Side-chain swaps in a nanobody against a phage terminase small subunit

The starting design was a 116-residue nanobody, modelled with its loops and one framework face lying along a helix of its target, a P27 family phage terminase small subunit. All structures and binding effects described here were predicted by computer, and none was measured.

Target sequence: MTIRKLELQLMSRIDQDDLIEVKKIKRYIQLIKLDIACDRAIKKDGSTIVIENGTQRFIKSHPAMTEKMKINAQLIALEKTFNFISEGDAPSSTPSPVEEEPTEDDLI

Starting nanobody: QLQLVESGGGLVQAGGSLRLSCTASGSVAYNGWFRQGPGKEREFVAYINDRNGSTYYADSVKGRFTISRDNAKNTLYLQMNSLKSEDTAVYYCAAVSPSNLLEVVWGKGTRVTVSS

This is the structural model for those sequences.
């Protein structure tokens, strides 16, 4: 499932006239993109990086590891705040057009 | 204030196994294991994605260590198999503070010594 398809699925489950819910989904998707970017950095550099200082080389955790922890905690916290509408209980809303567009997700 | 308590460390022969536990004093948002060997910087060991159960491991421990979580006990585990002398370190549990999602809270650590 692509990030774009996930966003569309989540958007279909909220009252899209409630702009706070829309903004929460947008933030949620941005956090997922950041988490994927961390994964790419770790794949490229490995789970540790070499820090050189003078005559010594230090091995430390890739900075993305603790960033992923924070991102994931924010994802979990945000997931708890969504107000998904029940089937058949949806407030009246104007359906937004949903179009397949080229997105940055295709570059992940 | 969130507190993390590690246990299960000790002295073990190379090739042996240990299981570390981390119990939180309250709700935690996310957990992982880090370690600090003698004269080294603290390094990532493993974490688990609470959303989907996906696991991530440092290259040096992949295939030998297994992270898991028991949500009913609010406890994070690290099963360490095929231990090597280079695994000797103080092992730290880490979690994101539920009251500040930009803060990582660290436990006091549990010492693991692997003898040859």
């Amino acid at each position: 499932m692509t990030i774009r398809k996930l966003e569309l699925q989540l958007m279909s489950r909220i009252d899209q006239d409630d702009l706070i819910e829309v903004k929460k989904i947008k933030r949620y998707i941005q956090l997922i993109k950041l988490d994927i970017a961390c994964d790419r950095a770790i794949k490229k550099d490995g789970s540790t990086i070499v820090i050189e200082n003078g005559t010594q080389r230090f091995i430390k955790s890739h900075p993305a590891m603790t960033e992923k922890m924070k991102i994931n905690a924010q994802l979990i916290a945000l997931e708890k705040t969504f107000n998904f509408i029940s089937e058949g209980d949806a407030p009246s809303s104007t359906p937004s057009p949903v179009e397949e567009e080229p997105t940055e997700d295709d570059l992940i | 204030q969130l507190q993390l308590v590690e246990s299960g460390g000790g002295l073990v022969q190379a090739g042996g196994s240990l299981r570390l536990s981390c119990t939180a004093s309250g709700s935690v948002a996310y957990n992982g294991w880090f370690r600090q060997g003698p004269g080294k910087e603290r390094e990532f060991v493993a974490y688990i994605n609470d959303r989907n159960g996906s696991t991530y491991y440092a290259d040096s421990v992949k295939g030998r260590f297994t992270i898991s979580r028991d949500n009913a006990k609010n406890t994070l585990y690290l099963q360490m198999n095929s231990l090597k002398s280079e695994d000797t370190a103080v092992y730290y549990c880490a979690a994101v503070s539920p009251s500040n999602l930009l803060e990582v809270v660290w436990g006091k650590g549990t010492r693991v010594t692997v003898s040859s």

Numbering runs sequentially along each chain and follows no antibody scheme. The binder's Tyr30, Phe34 and Val96 gathered around target Met69, while its Ala29, Val96 and Leu101 met target Ala73. At one end, binder Arg51 formed a salt bridge with target Glu79. At the other, the binder's backbone hydrogen-bonded to target Ser47 and Ser61. Each candidate carried swaps in the binder and was compared with the working design, meaning the best so far.

The first candidate changed Ala95, which only grazed target Met69, to Leu. It performed about the same in silico and was not kept. Leucine also just brushed the methionine, so the added bulk apparently found little use.

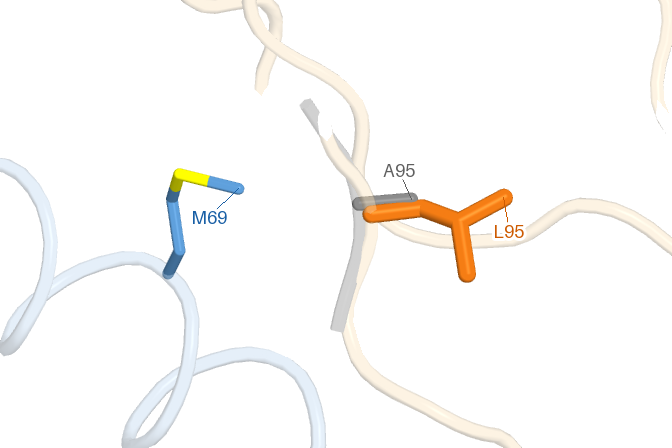
Ala95 to Leu near target Met69, with the old side chain gray, the new one orange and the target blue. Throughout, dashed lines are the polar contacts of just the one model drawn; a bond that most other predictions lack is treated as absent in the text.

Leu101 to Asn replaced a side chain resting on target Ala73 and Gln74. This candidate underperformed in silico and could not be placed reliably on the target. A polar amide was probably a poor cover for the alanine's methyl group.

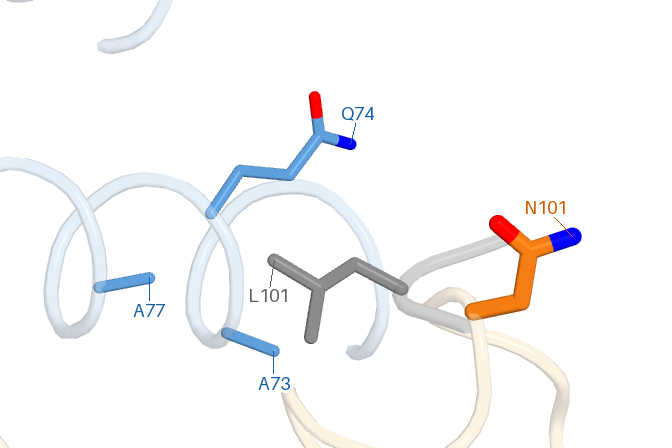
Leu101 to Asn, laid onto the earlier pose beside target Ala73, Gln74 and Ala77.

Val96, which sat against target Met69, Lys70 and Ala73, was changed to Leu. The result underperformed in silico, with no dependable binding arrangement. Both residues are hydrophobic, suggesting that this central spot favored valine's compact shape.

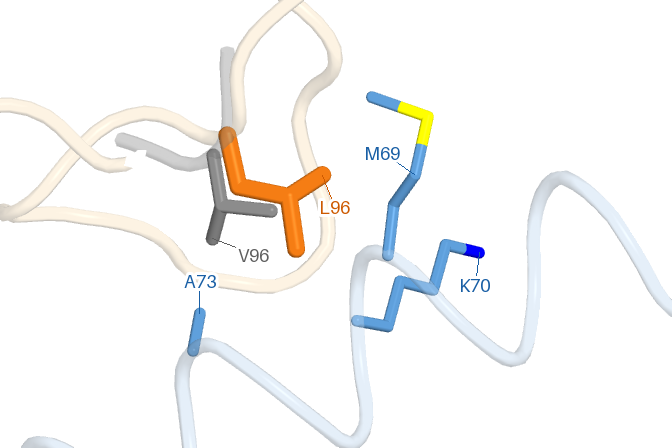
Val96 to Leu among target Met69, Lys70 and Ala73.

Leu102 to Gln altered a residue in faint contact with target Lys70 and Gln74. The candidate roughly matched the working design in silico and was set aside. Glutamine's contact was equally faint, and the position seemed not to need a hydrophobic group.

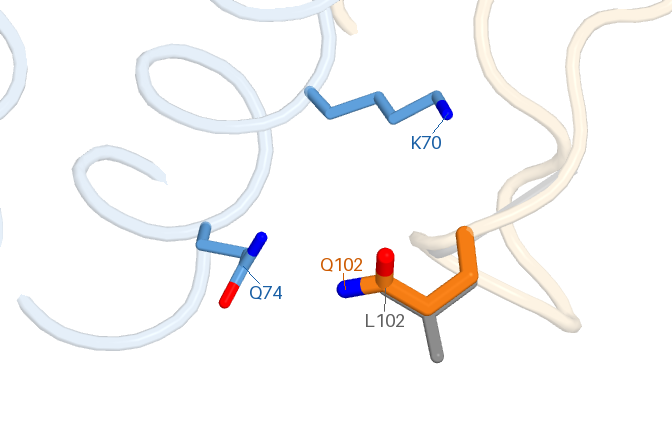
Leu102 to Gln near target Lys70 and Gln74, with the old binder laid onto the new pose.

Arg51 to Ile came with Leu101 to Trp. The arginine had touched target Ile76 and paired with Glu79, while the leucine had covered target Ala73 and Gln74. Together the swaps underperformed in silico and left the binder's placement uncertain. Either isoleucine's short reach or tryptophan's bulk could have been responsible.

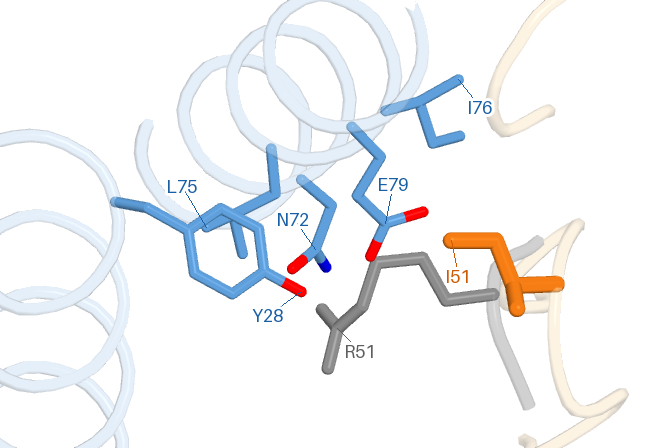
Arg51 to Ile near target Asn72, Ile76 and Glu79.

Tyr47 to Arg replaced a ring lying against target Lys68. It underperformed in silico, and no trustworthy complex emerged. An aromatic ring can rest along a lysine's carbon chain, whereas arginine likely brought two positive charges together.

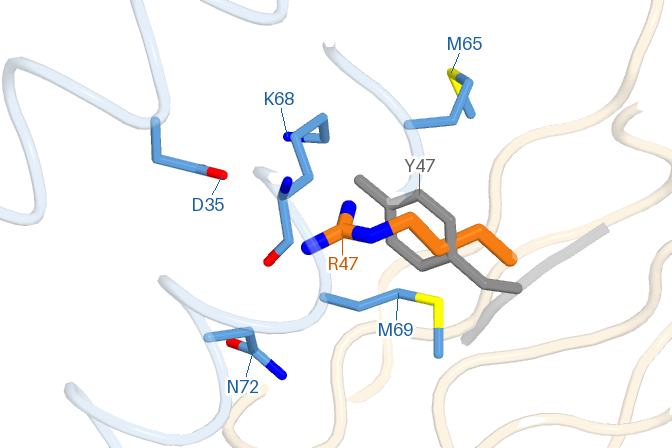
Tyr47 to Arg, laid onto the earlier pose beside target Met65, Lys68 and Met69.

Ala29 to Leu, at a contact with target Ala73, was combined with Leu102 to Asn, at the fringe of target Lys70 and Gln74. The pair outperformed the start in silico and became the working design. Leu29 still met target Ala73, and Asn102 hydrogen-bonded to target Gln74. Elsewhere, binder Tyr47 gained a hydrogen bond to the backbone of target Met65, though the bond to target Ser47 disappeared. Fuller hydrophobic cover or the new hydrogen bonds may have helped, but neither swap was tested alone.

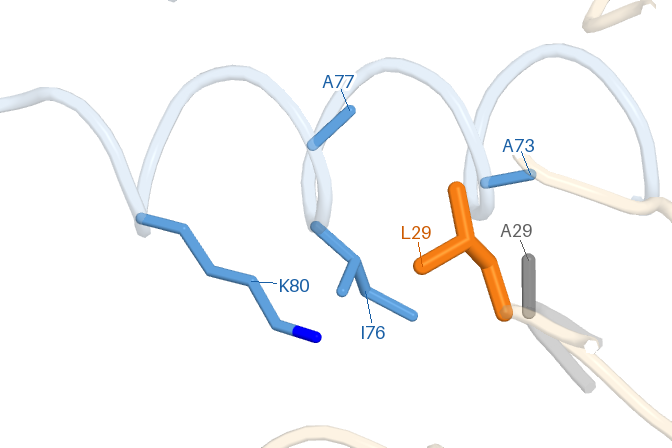
Ala29 to Leu beside target Ala73, Ile76 and Ala77.

Arg51 to Asp reversed the charge of the residue touching target Ile76 and Glu79. In silico it outperformed the working design, and it was carried forward. Aspartate kept the isoleucine contact but traded the salt bridge for a like charge near the glutamate, so the contacts do not explain the gain.

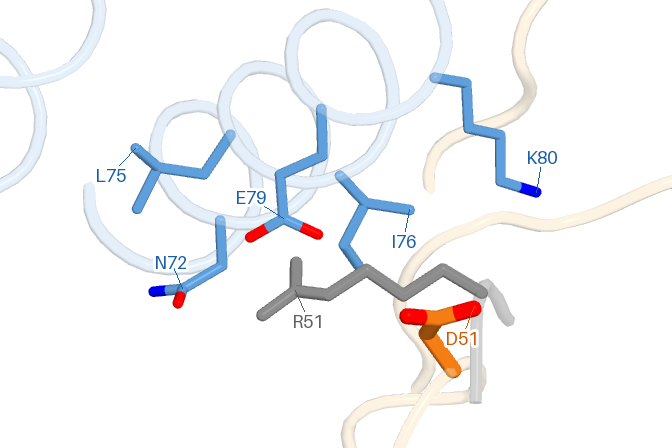
Arg51 to Asp near target Ile76, Glu79 and Lys80.

Tyr47 to Trp and Val104 to Leu enlarged two residues at once. The tyrosine had bonded to the backbone of target Met65 and touched Lys68 and Met69, and the valine had met target Met69 and Lys70. This candidate underperformed badly in silico and lacked a reliable placement. Crowding around the target's Met69 and loss of the tyrosine hydroxyl were both plausible causes.

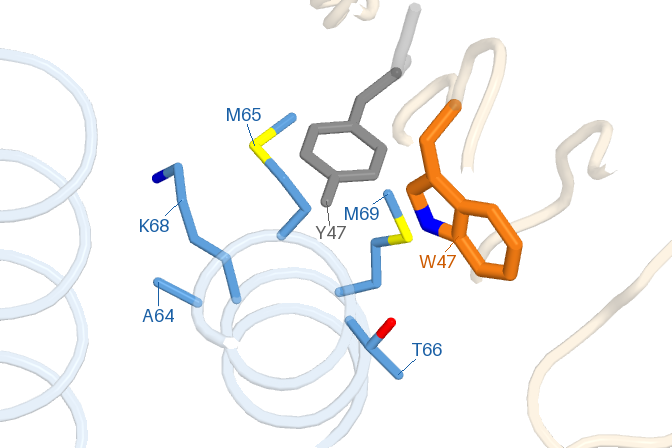
Tyr47 to Trp beside target Met65, Lys68 and Met69.

Leu29 to Phe and Asp51 to Tyr changed residues touching target Ala73 and Ile76, respectively. The combination underperformed in silico. Phe29 spread across target Ala73, Ile76, Ala77 and Lys80, and Tyr51 kept the isoleucine contact, but binder Tyr30 lost touch with target Ala73. The added rings may have disturbed their neighbor's fit, although neither could be singled out.

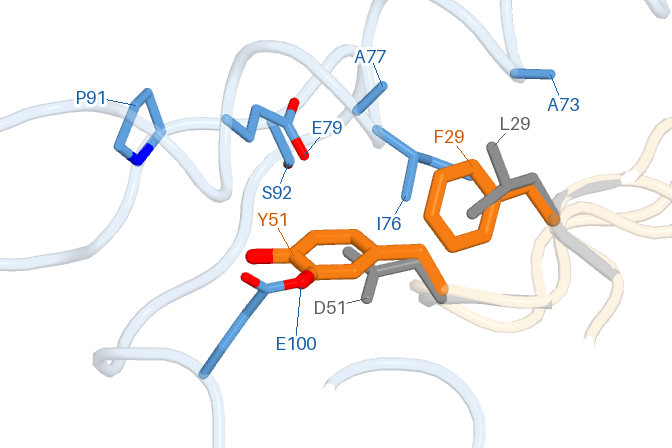
Leu29 to Phe and Asp51 to Tyr near target Ala73, Ile76 and Ala77, with the old binder laid onto the new pose.

Asp50 to Val accompanied Asp51 to Arg. The first aspartate had no consistent target contact, and the second lay on target Ile76 near Glu79. This candidate outperformed the working design in silico and replaced it. Arg51 regained its salt bridge, while Val50 found no regular partner. Since arginine had lost to aspartate when Asp50 was present, the comparison pointed to Val50, perhaps through an effect on the loop's shape or charge.

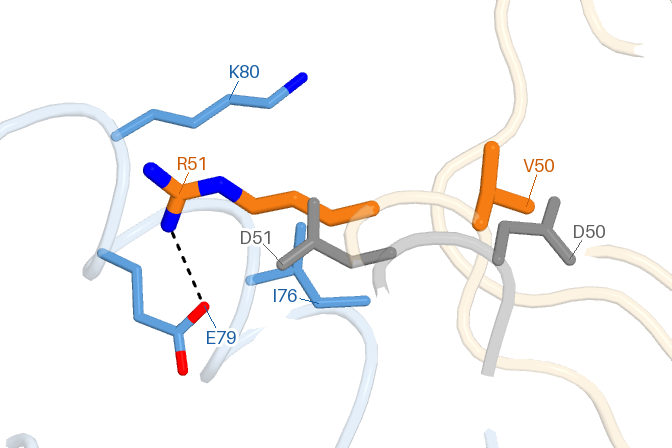
Asp50 to Val and Asp51 to Arg, with target Ile76, Glu79 and Lys80.

Arg51 to Tyr then altered that same contact with target Ile76 and Glu79. The swap outperformed the working design in silico and was kept. Tyr51 lay against target Ile76 and Lys80, where its ring probably suited the hydrocarbon parts of both side chains. Farther away, binder Glu41 gained contact with target Thr48 and Ser61, and the backbone of binder Arg42 bonded to that serine.

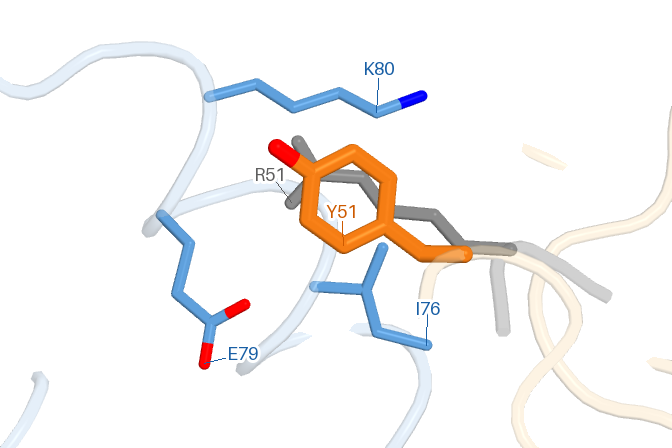
Arg51 to Tyr beside target Ile76, Glu79 and Lys80.

Pro98, which had no lasting contact with the target, was changed to Glu. The candidate underperformed by a wide margin in silico. Glu98 formed a salt bridge with target Lys80, but contacts with target Ser61 and Met65 were lost, as was a hydrogen bond to target Asp39. Proline's rigidity may have held the loop in a shape that seated the whole binder.

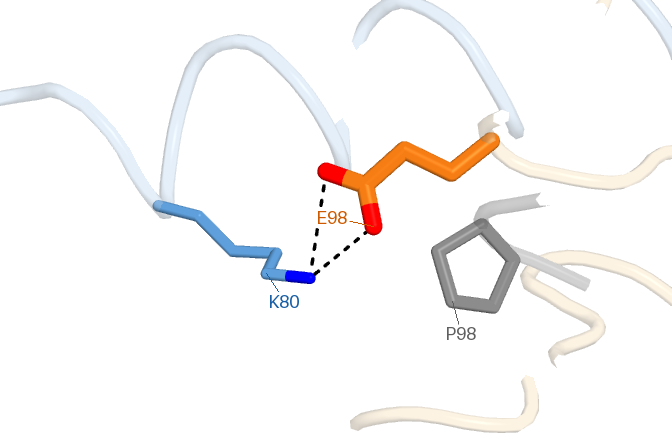
Pro98 to Glu with target Lys80.

Tyr47 to Glu was paired with Leu101 to Asn. The tyrosine had engaged target Met65, Lys68 and Met69, and the leucine target Ala73, Gln74 and Ala77. In silico the pair underperformed severely, yielding no credible placement. Polar replacements probably stripped hydrophobic cover from two stretches of the helix.

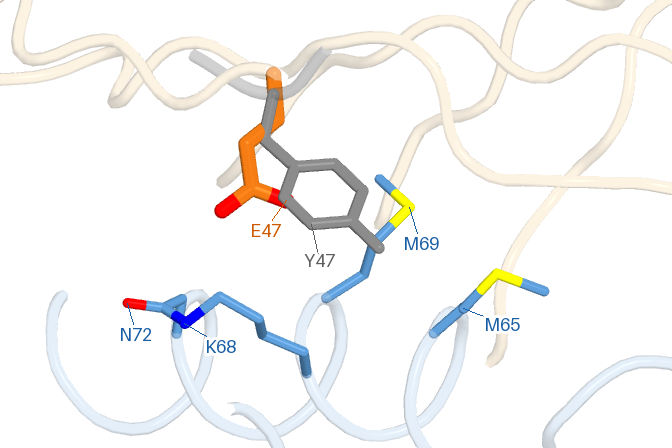
Tyr47 to Glu, laid onto the earlier pose beside target Met65, Lys68 and Met69.

Tyr56 to Met replaced a residue that hydrogen-bonded to target Asp39 and leaned on Lys68. It underperformed in silico. Methionine retained only the lysine contact, and the binder's Glu41 and Arg42 lost contacts with the target's strands. The missing hydroxyl, a good hydrogen-bond donor for a carboxylate, was a likely cause.

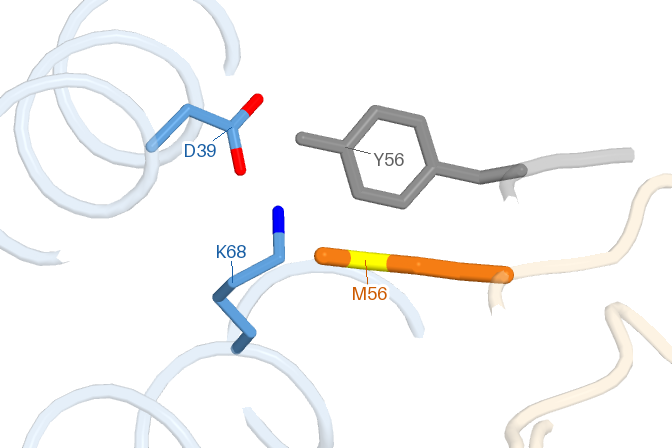
Tyr56 to Met with target Asp39 and Lys68.

Tyr30 to Val came with Glu103 to Asp. The tyrosine had covered target Met69, Asn72 and Ala73, while the glutamate only skimmed target Lys70. This candidate greatly underperformed in silico. Both new residues kept the same partners, though the binder's contacts with the target's strands shifted. Losing the broad ring may have changed the seating, but the local contacts did not settle the cause.

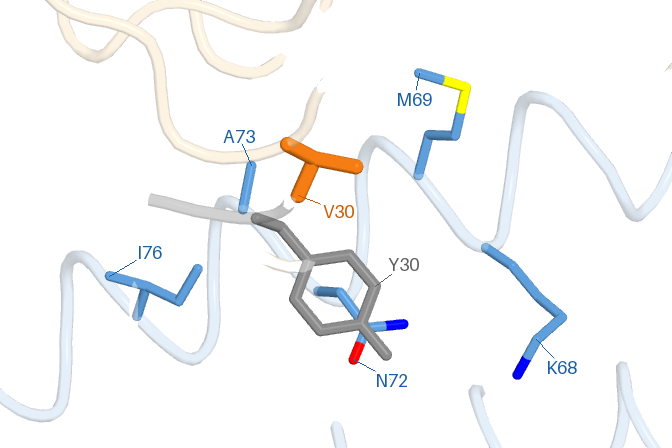
Tyr30 to Val near target Met69, Asn72 and Ala73.

Leu29 to Lys changed a contact with target Ala73 and Ile76, and Gly32 to Leu added a side chain at the edge of target Met69. Together they underperformed heavily in silico, and the complex could not be modelled with confidence. A charge on a nonpolar patch, or bulk where there was little room, could account for this.

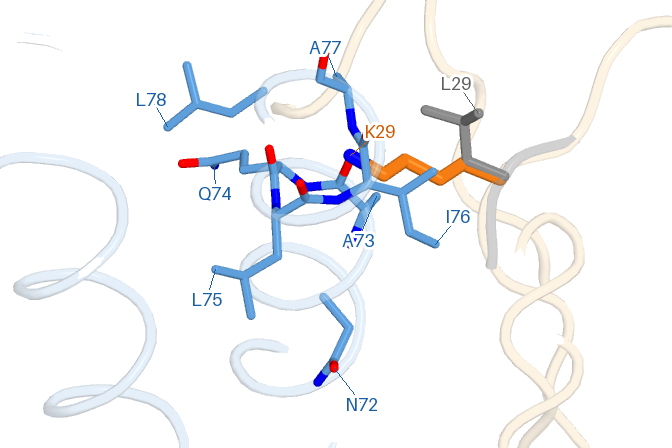
Leu29 to Lys, laid onto the earlier pose beside target Ala73, Ile76 and Ala77.

Tyr30 to Lys and Tyr51 to Val replaced one ring on target Met69, Asn72 and Ala73 and another on target Ile76 and Lys80. The result underperformed sharply in silico, with its position on the target unresolved. A charged chain and a short branched one probably could not stand in for those aromatic surfaces.

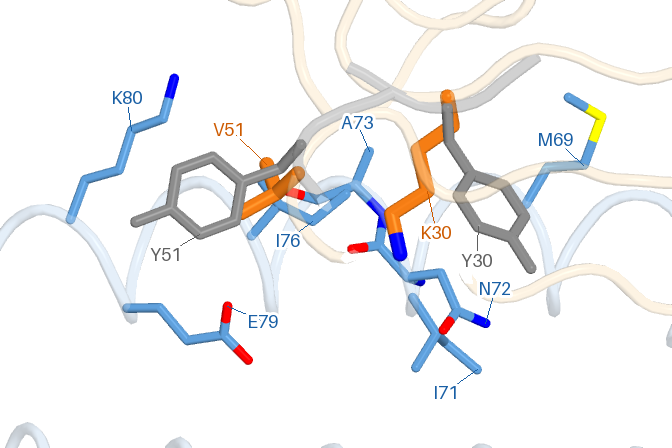
Tyr30 to Lys and Tyr51 to Val, laid onto the earlier pose near target Met69, Ala73, Ile76 and Lys80.

The best design overall carried Ala29 to Leu, Asp50 to Val, Arg51 to Tyr and Leu102 to Asn. It far outperformed the start in silico, and its interface was predicted with confidence.

Final nanobody: QLQLVESGGGLVQAGGSLRLSCTASGSVLYNGWFRQGPGKEREFVAYINVYNGSTYYADSVKGRFTISRDNAKNTLYLQMNSLKSEDTAVYYCAAVSPSNLNEVVWGKGTRVTVSS

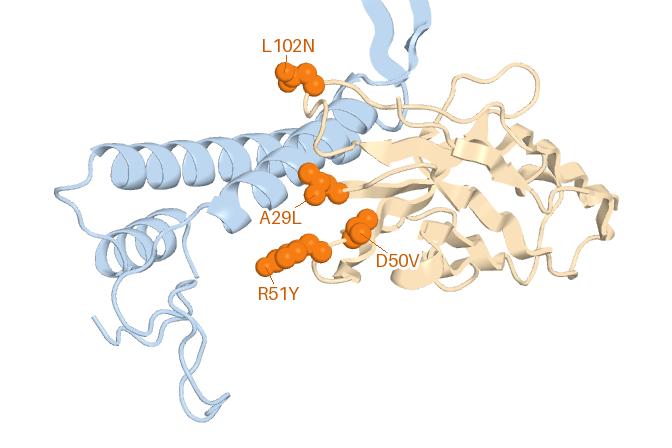
The whole final complex, with the target pale blue, the binder pale orange and the side chains that differ from the start as orange spheres.

The predictions favored a closely fitted, largely hydrophobic cover for the target helix from Met65 to Lys80. On the binder, that meant tyrosines at 30 and 47, compact valine at 96 and leucines at 29 and 101, supported by Phe34 and Val104, though the evidence for 29, 30 and 104 came only from paired swaps and Phe34 was never varied. At the rim, they favored neutral hydrogen-bonding groups, with Tyr56 facing target Asp39 and possibly Asn102 facing target Gln74. Alongside Val50, binder Tyr51 on target Ile76 and Lys80 was preferred to a salt bridge, and binder Pro98 was worth keeping despite its lack of steady contact. The predictions argued against extra bulk around target Met69, charged or small polar replacements over the helix, and taking a new salt bridge as sufficient evidence of a better design.